# Fitting a minibinder to an Actinomycetes monooxygenase

An arginine on a helix of the target, a monooxygenase from Actinomycetes, meets the starting binder in two ways: it pairs with an aspartate and lies against a tryptophan. The site around it spans that helix, nearby loops and a stretch of strand.

The target sequence is: MAEPETFRAVLHMEITPGTGQEFEETWRDIARTISEQPANLGQWLLRESGSEGSYYVMTDWADEASFREFELSAPHVENRKRLGRYRRAGSMATMRLIGRAGLEAA

The 68-residue minibinder starts as: QNLPPLNSPEFFREWDEADDRVLDLHRRIQALKKAGKPADDPELRRLEAALQAHKDTNPFFSKPDVAF

Here is the predicted structure of the unmutated complex.
């Protein structure tokens, strides 16, 4: 029995020192709009422990094609420019979720 | 078709320019639609083709795992 594999994009971002709160607020506003995409399955903003200004942004999508269509859309280009004000460096990796464990820890 | 080194000043400047072109073309397209131009208006068609060509050929958009 096969389940569709979630498509995941993970961004690492280094943010200008002193702008973390504004960056986090901007991310939250943008996340609300991304949540309106039917293909978006989830979004997370993570601060890297012990590394001020280092964040990861994770997004999950029903499929790669839907992610790519949204990624290239004008509304999302606007989102990226808003976040780009804070970004000093970054990279992205894409992947598929091929396994999940931990439900039995309950 | 070549991108500048990742995270270089050139990388961010050129990315910003590529994004600005998307937004400019989109804004002009939306303005014509708001003005009531039909879908087959010659200028509207030209702008839409330019936007698609930009997305298809600019390496910040046409190459996978570059834009973020």
């Amino acid at each position: 029995m096969a389940e569709p594999e979630t498509f995941r994009a993970v961004l690492h971002m280094e943010i200008t020192p002193g702008t973390g709160q504004e960056f986090e607020e901007t991310w939250r506003d943008i996340a609300r709009t991304i949540s309106e995409q039917p293909a978006n399955l989830g979004q997370w903003l993570l601060r890297e422990s012990g590394s001020e200004g280092s964040y990861y942004v994770m997004t999950d999508w029903a499929d790669e094609a839907s992610f790519r269509e949204f990624e290239l859309s004008a509304p999302h280009v606007e989102n990226r420019k808003r976040l780009g004000r804070y970004r000093r460096a970054g990279s992205m990796a894409t992947m598929r979720l091929i396994g999940r464990a931990g439900l039995e820890a309950a | 078709q070549n991108l500048p080194p990742l995270n270089s000043p050139e990388f961010f400047r050129e990315w910003d320019e590529a994004d600005d072109r998307v937004l400019d073309l989109h804004r002009r397209i939306q303005a014509l639609k708001k003005a009531g131009k039909p879908a087959d208006d010659p200028e509207l068609r030209r702008l839409e083709a330019a936007l698609q060509a930009h997305k298809d050929t600019n390496p910040f958009f046409s190459k996978p795992d570059v834009a973020f």

Nothing here has been measured in an experiment; all structures and outcomes are computed. Each variant is compared with the parent sequence, meaning the best design up to that point.

## His26 to Asn

Problem: What happens when His26, in the binder's first helix, becomes a smaller asparagine?

Solution: The variant ranks far higher and becomes the parent sequence. Either side chain rests against target Ala74, so that contact alone does not explain the gain. Elsewhere, binder Phe61 reaches target Val77, binder Asp65 meets target Met92, and binder Phe68 trades Met92 for target Ala89. The smaller residue may let the whole binder settle differently.

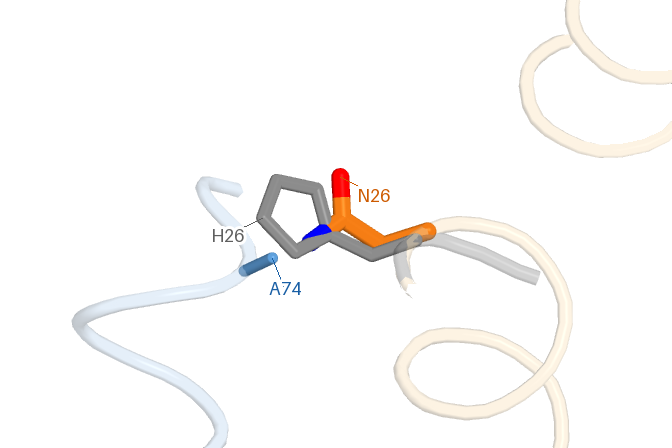
His26 to Asn is shown beside target Ala74, with the old side chain gray, the new one orange and the target blue. Throughout, dashed lines are the polar contacts of just the one model drawn; only those that persist from model to model count as bonds in the text.

## Trp15 to Leu

Problem: How does leucine fare in place of the bulky Trp15 on the same binder helix?

Solution: The substitution is predicted to be beneficial and is carried forward. Tryptophan lies against target Arg80 and Arg87, whereas leucine keeps only Arg80. Binder Phe12 now reaches target Arg87 and Ala89, which suggests that removing the large ring makes room for a neighbour.

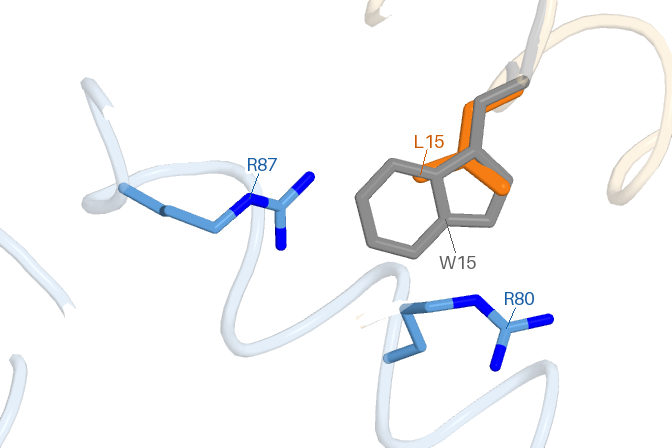
Trp15 to Leu is shown with target Arg80 and Arg87.

## Asp65 to Asn

Problem: Does it matter if Asp65, in the binder's last loop, becomes uncharged asparagine?

Solution: The change is predicted to be neutral, and the parent sequence keeps aspartate. The salt bridge to target Arg68 becomes a hydrogen bond. Contact with target Met92 and a hydrogen bond to target Thr94 survive, though the bond to Thr94's backbone goes. A similarly shaped polar group apparently can stand in for the charge.

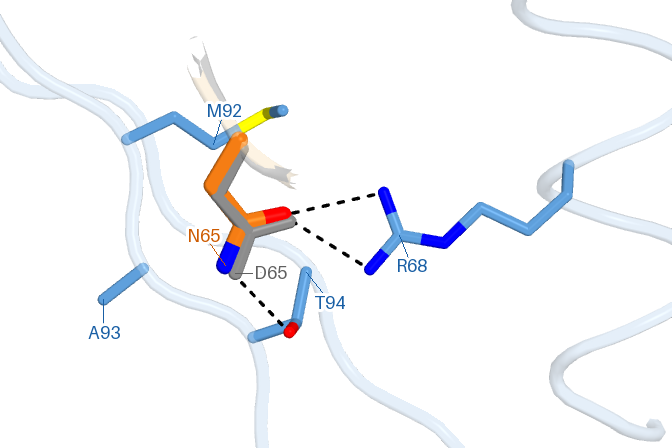
Asp65 to Asn appears with target Arg68, Met92, Ala93 and Thr94.

## Leu15 to Phe

Problem: What follows if binder Leu15 becomes phenylalanine, an aromatic residue smaller than tryptophan?

Solution: This variant ranks lower, so leucine stays. Phenylalanine still touches target Arg80, but binder Ala67 loses its own contact with that arginine. A rigid ring may fit this space less well than a branched aliphatic chain.

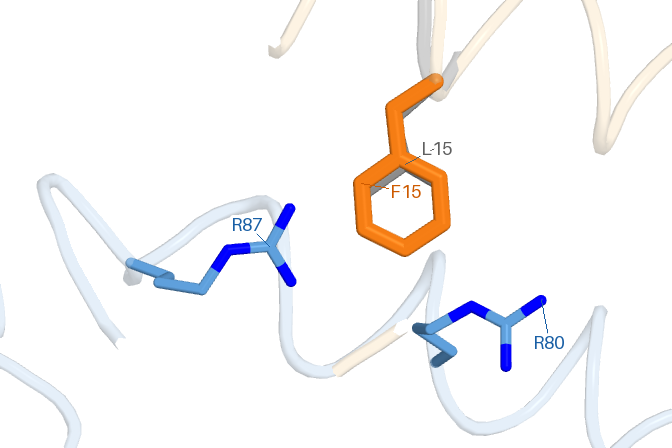
Leu15 to Phe is drawn beside target Arg80 and Arg87.

## Asp65 to Glu

Problem: How does the binder respond when Asp65 becomes glutamate, with the same charge on a longer chain?

Solution: The substitution is predicted to destabilize the complex and is dropped. Glutamate lies along target Met92, Ala93 and Thr94 and still hydrogen bonds to Thr94. It loses the salt bridge to target Arg68 and the bond to Thr94's backbone, probably because the added length misplaces the carboxylate.

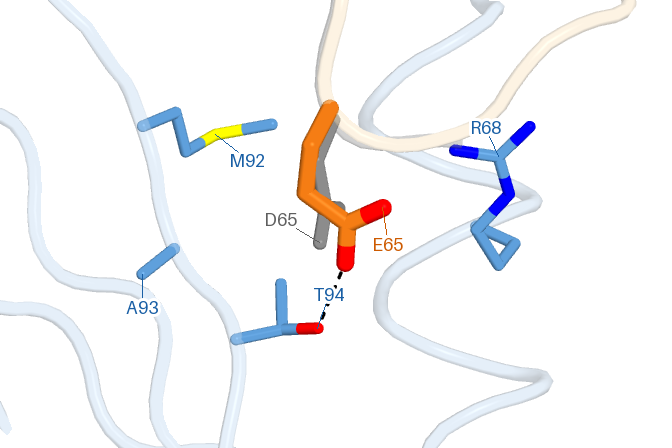
Asp65 to Glu is shown among target Arg68, Met92, Ala93 and Thr94.

## Asp20 to Ala

Problem: Alanine favors helices, so what does it do in place of Asp20 in the binder's first helix?

Solution: The result is a poorer predicted binder, and aspartate remains. Asp20 forms a salt bridge with target Lys81, while alanine makes no lasting contact with the target. Binder Asp16 also loses its bridge to Lys81, suggesting that these acids hold the lysine in place together.

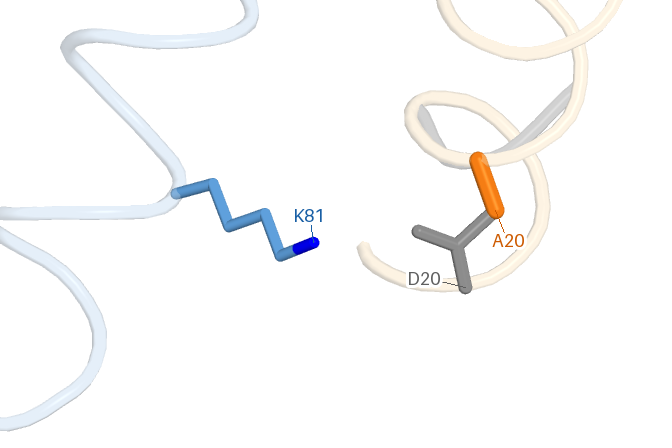
Asp20 to Ala appears with target Lys81.

## Phe68 to Tyr

Problem: What comes of adding a hydroxyl to the binder's last residue, turning Phe68 into tyrosine?

Solution: Tyrosine ranks lower and is not kept. Like phenylalanine, it sits against target Leu11, Arg87, Gly90 and Ser91, and it adds contact with target Ala89 and a hydrogen bond to Gly90's backbone. However, binder Phe12 comes away from Arg87 and Ala89, a loss that may outweigh the local gains.

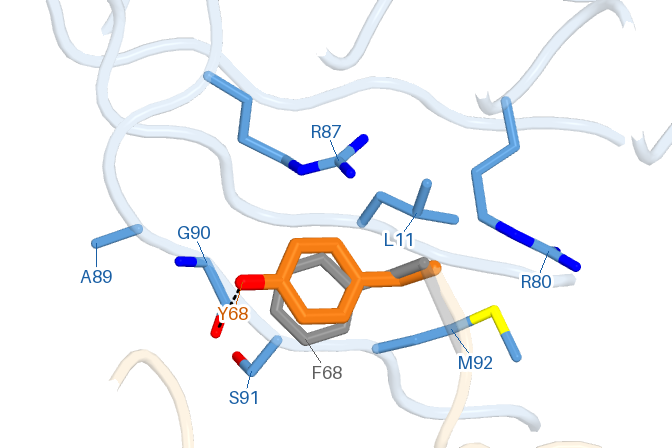
Phe68 to Tyr is shown with target residues including Leu11, Arg87, Ala89 and Gly90.

## Phe68 to Met

Problem: How does flexible, nonpolar methionine compare with binder Phe68?

Solution: It is predicted to be deleterious, leaving the parent sequence unchanged. Methionine still touches target Leu11, Gly90 and Ser91, and its backbone still hydrogen bonds to target Arg87. The packing against Arg87 disappears, perhaps because a flat ring suits arginine better than a thin chain does.

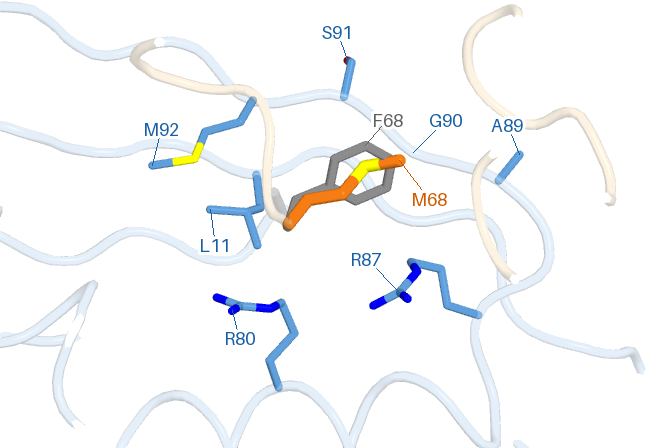
Phe68 to Met is drawn with target residues including Leu11, Arg87, Gly90 and Ser91.

## Phe12 to Leu

Problem: What changes when Phe12, early in the binder's first helix, becomes leucine?

Solution: The variant ranks about the same, and phenylalanine is retained. The ring covers target Arg87, Arg88 and Ala89, while leucine only grazes the arginines. Other contacts shift in both directions; gains between binder Asn7 and target Gly90, and binder Phe61 and target Val77, may offset the losses.

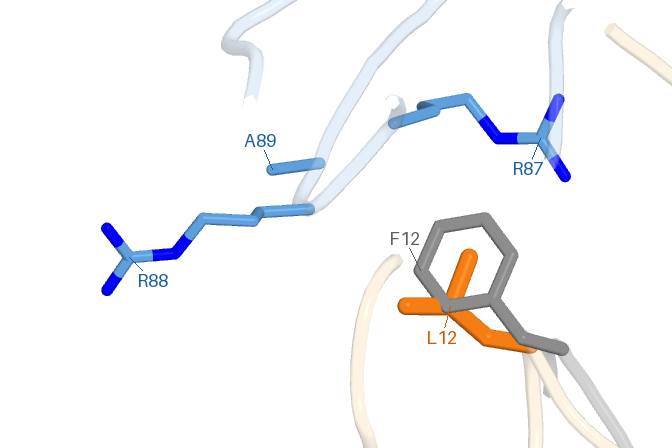
Phe12 to Leu appears beside target Arg87, Arg88 and Ala89.

## Phe68 to Ala

Problem: What is the effect of shortening binder Phe68 to alanine?

Solution: This is a far poorer predicted binder and is set aside. Alanine touches only target Gly90, giving up target Leu11, Arg87 and Ser91 along with the backbone hydrogen bond to Arg87. The ring seems to anchor the binder's tail, a job that a methyl group is too small to do.

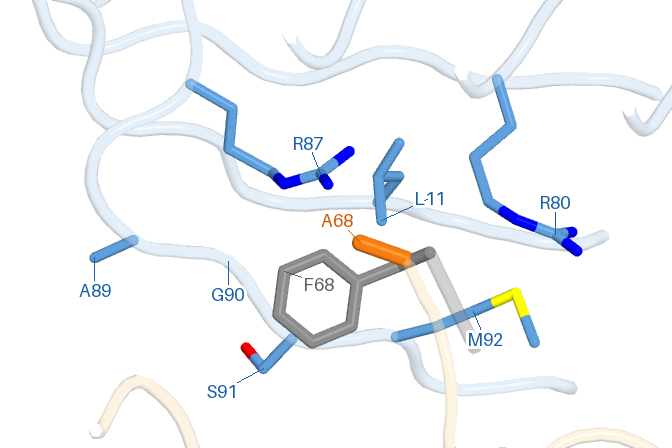
Phe68 to Ala is shown with target residues including Leu11, Arg87, Gly90 and Ser91.

## Asp19 to Leu

Problem: How does nonpolar leucine do in place of Asp19, midway along the binder's first helix?

Solution: The substitution is predicted to be deleterious, so Asp19 stays. Leucine keeps contact with target Val77 and Lys81, but can only lean on target Arg80 where aspartate forms a salt bridge. Binder Leu15 also loses touch with Arg80. Nonpolar packing appears not to make up for the charge pair.

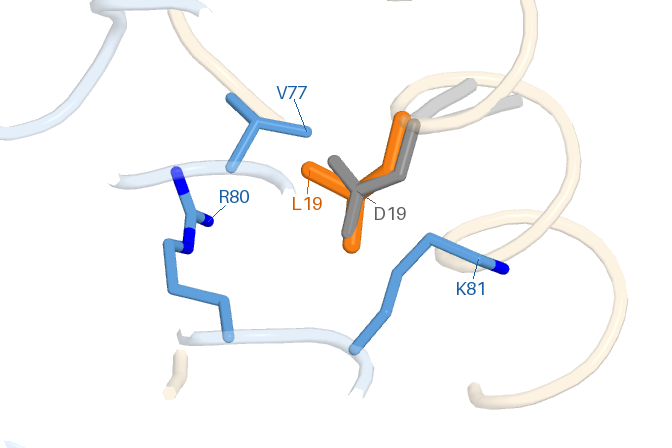
Asp19 to Leu is drawn with target Val77, Arg80 and Lys81.

## Asn7 to Gln

Problem: What happens if Asn7, in the binder's opening loop, becomes glutamine, the next longer amide?

Solution: The variant ranks far lower and is discarded. Asparagine nestles against target Ala89 and hydrogen bonds to the backbone of target Gly90. Glutamine loses Ala89 and bonds to Gly90 through its own backbone. Binder Leu6 now meets target His12 and Gly90, while binder Phe12 leaves target Arg88, suggesting that the extra length shifts the loop.

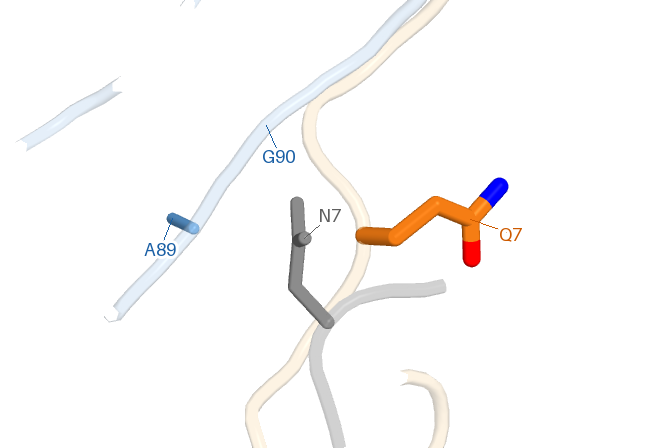
Asn7 to Gln appears beside target Ala89 and Gly90.

## Asn26 to Met

Problem: How does longer, nonpolar methionine compare with binder Asn26?

Solution: Methionine is predicted to destabilize the complex, and asparagine remains. Each touches target Ala74, so the contacts leave the difference unexplained. Since histidine also ranks below asparagine, this position may prefer a compact polar side chain.

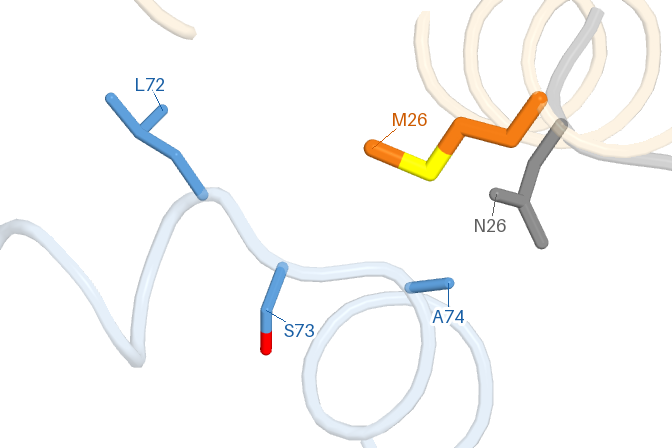
Asn26 to Met is shown with target Leu72, Ser73 and Ala74.

## Phe12 to Trp

Problem: What does a larger ring do when binder Phe12 becomes tryptophan?

Solution: It gives a poorer predicted binder and is not adopted. Tryptophan keeps target Arg87 and Ala89 but loses Arg88, and binder Asp65 no longer bonds to the backbone of target Thr94. Given that leucine is tolerated, excess bulk is a plausible cause.

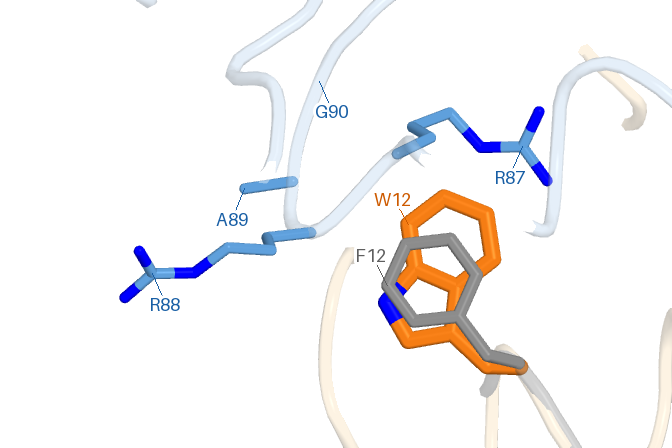
Phe12 to Trp is drawn with target Arg87, Arg88, Ala89 and Gly90.

## Val22 to Phe

Problem: What follows when Val22, in the binder's first helix, becomes a much larger phenylalanine?

Solution: The substitution is predicted to stabilize the complex and joins the parent sequence. Valine reaches only target Val77, whereas the ring also spreads over target Leu72, Ser73 and Ala74. Binder Phe61 gains Val77, although binder Asn26 leaves Ala74 and binder Lys55 releases Leu72. Covering this largely nonpolar patch probably repays those losses.

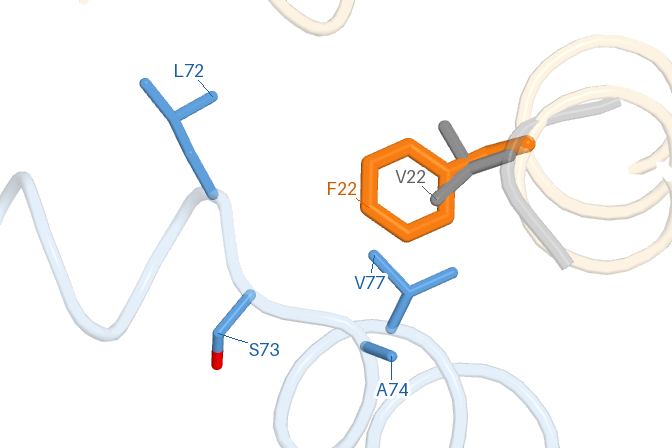
Val22 to Phe appears with target Leu72, Ser73, Ala74 and Val77.

## Leu15 to Tyr

Problem: With Phe22 in place, how does the binder fare if Leu15 becomes tyrosine?

Solution: The variant ranks lower, and leucine is kept. Tyrosine still meets target Arg80, but binder Ala67 loses that arginine, binder Phe12 loses target Arg87, and binder Phe22 loses target Leu72. As with tryptophan and phenylalanine, a ring here seems to displace its neighbours.

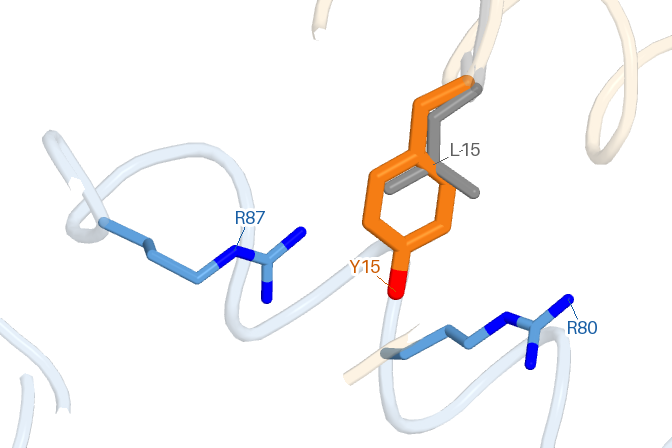
Leu15 to Tyr is shown beside target Arg80 and Arg87.

## Asp65 to Leu

Problem: What if binder Asp65 becomes leucine, which is similarly branched but nonpolar?

Solution: The change is predicted to be deleterious and is left out. Leucine only brushes target Arg68, Met92 and Thr94, with neither the salt bridge to Arg68 nor the hydrogen bond to Thr94. Read alongside asparagine and glutamate, this suggests that the position needs a side chain both short and polar.

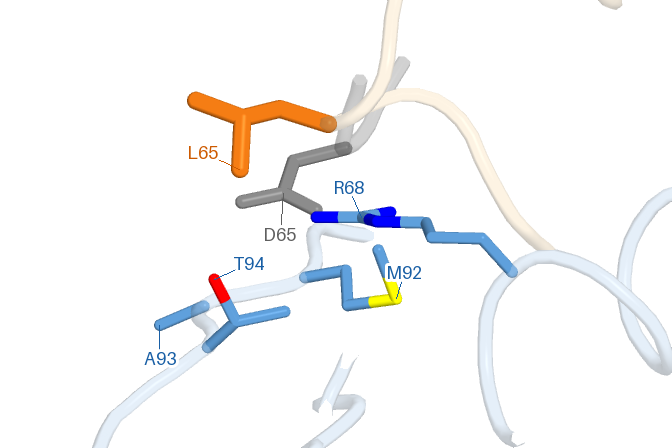
Asp65 to Leu is drawn among target Arg68, Met92, Ala93 and Thr94.

## Phe12 to Asp

Problem: How does negatively charged aspartate do in place of binder Phe12?

Solution: Aspartate ranks lower, so phenylalanine stays. A salt bridge to target Arg87 replaces the ring's packing across target Arg87, Arg88 and Ala89. Binder Phe68 gains target Met92 but loses its backbone hydrogen bond to Arg87. The new charge pair may draw the arginine away from the tail while leaving the strand uncovered.

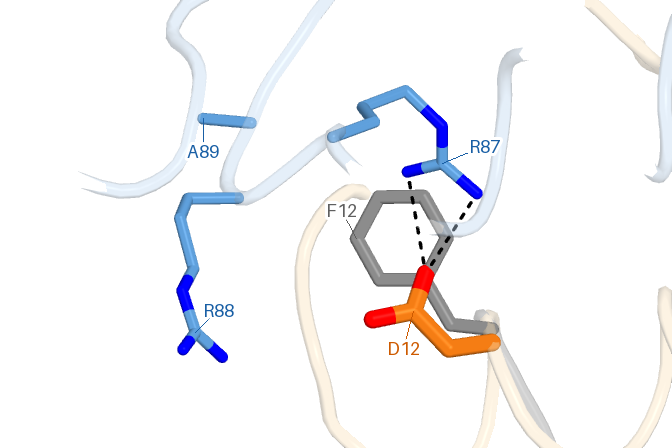
Phe12 to Asp appears with target Arg87, Arg88 and Ala89.

## The resulting design

The best design carries His26 to Asn, Trp15 to Leu and Val22 to Phe. It ranks far higher than the start, and its interface is predicted with confidence.

Its sequence is: QNLPPLNSPEFFRELDEADDRFLDLNRRIQALKKAGKPADDPELRRLEAALQAHKDTNPFFSKPDVAF

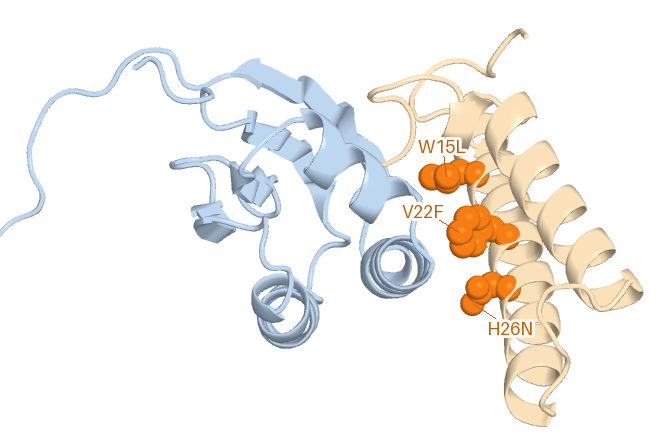
The whole final complex is shown with the target pale blue, the binder pale orange and the side chains that differ from the start as orange spheres.

## What this target wants from a binder

Along the target helix, the predictions favor acids facing the basic residues: binder Asp19 pairs with target Arg80, and binder Asp16 and Asp20 with target Lys81. The patch from target Leu72 to Val77 suits nonpolar cover from binder Phe22, supported by binder Leu23 and Phe61. Compact asparagine is favored at binder position 26, although it ends without a direct contact, and leucine is favored over aromatic rings at position 15.

Along the target strand, the predictions favor phenylalanine at binder position 68 and a medium-sized nonpolar residue, phenylalanine or leucine, at position 12. Short polar side chains supply the hydrogen bonds: binder Asn7 to target Gly90, and aspartate or asparagine at binder position 65 to target Arg68 and Thr94.

The predictions disfavor lengthening those short polar residues, making binder positions 19, 20 or 65 nonpolar, placing tryptophan or aspartate at position 12, and removing the terminal ring. They also reward attention to the neighbours, because a substitution can gain a hydrogen bond or salt bridge and still rank lower as other contacts give way.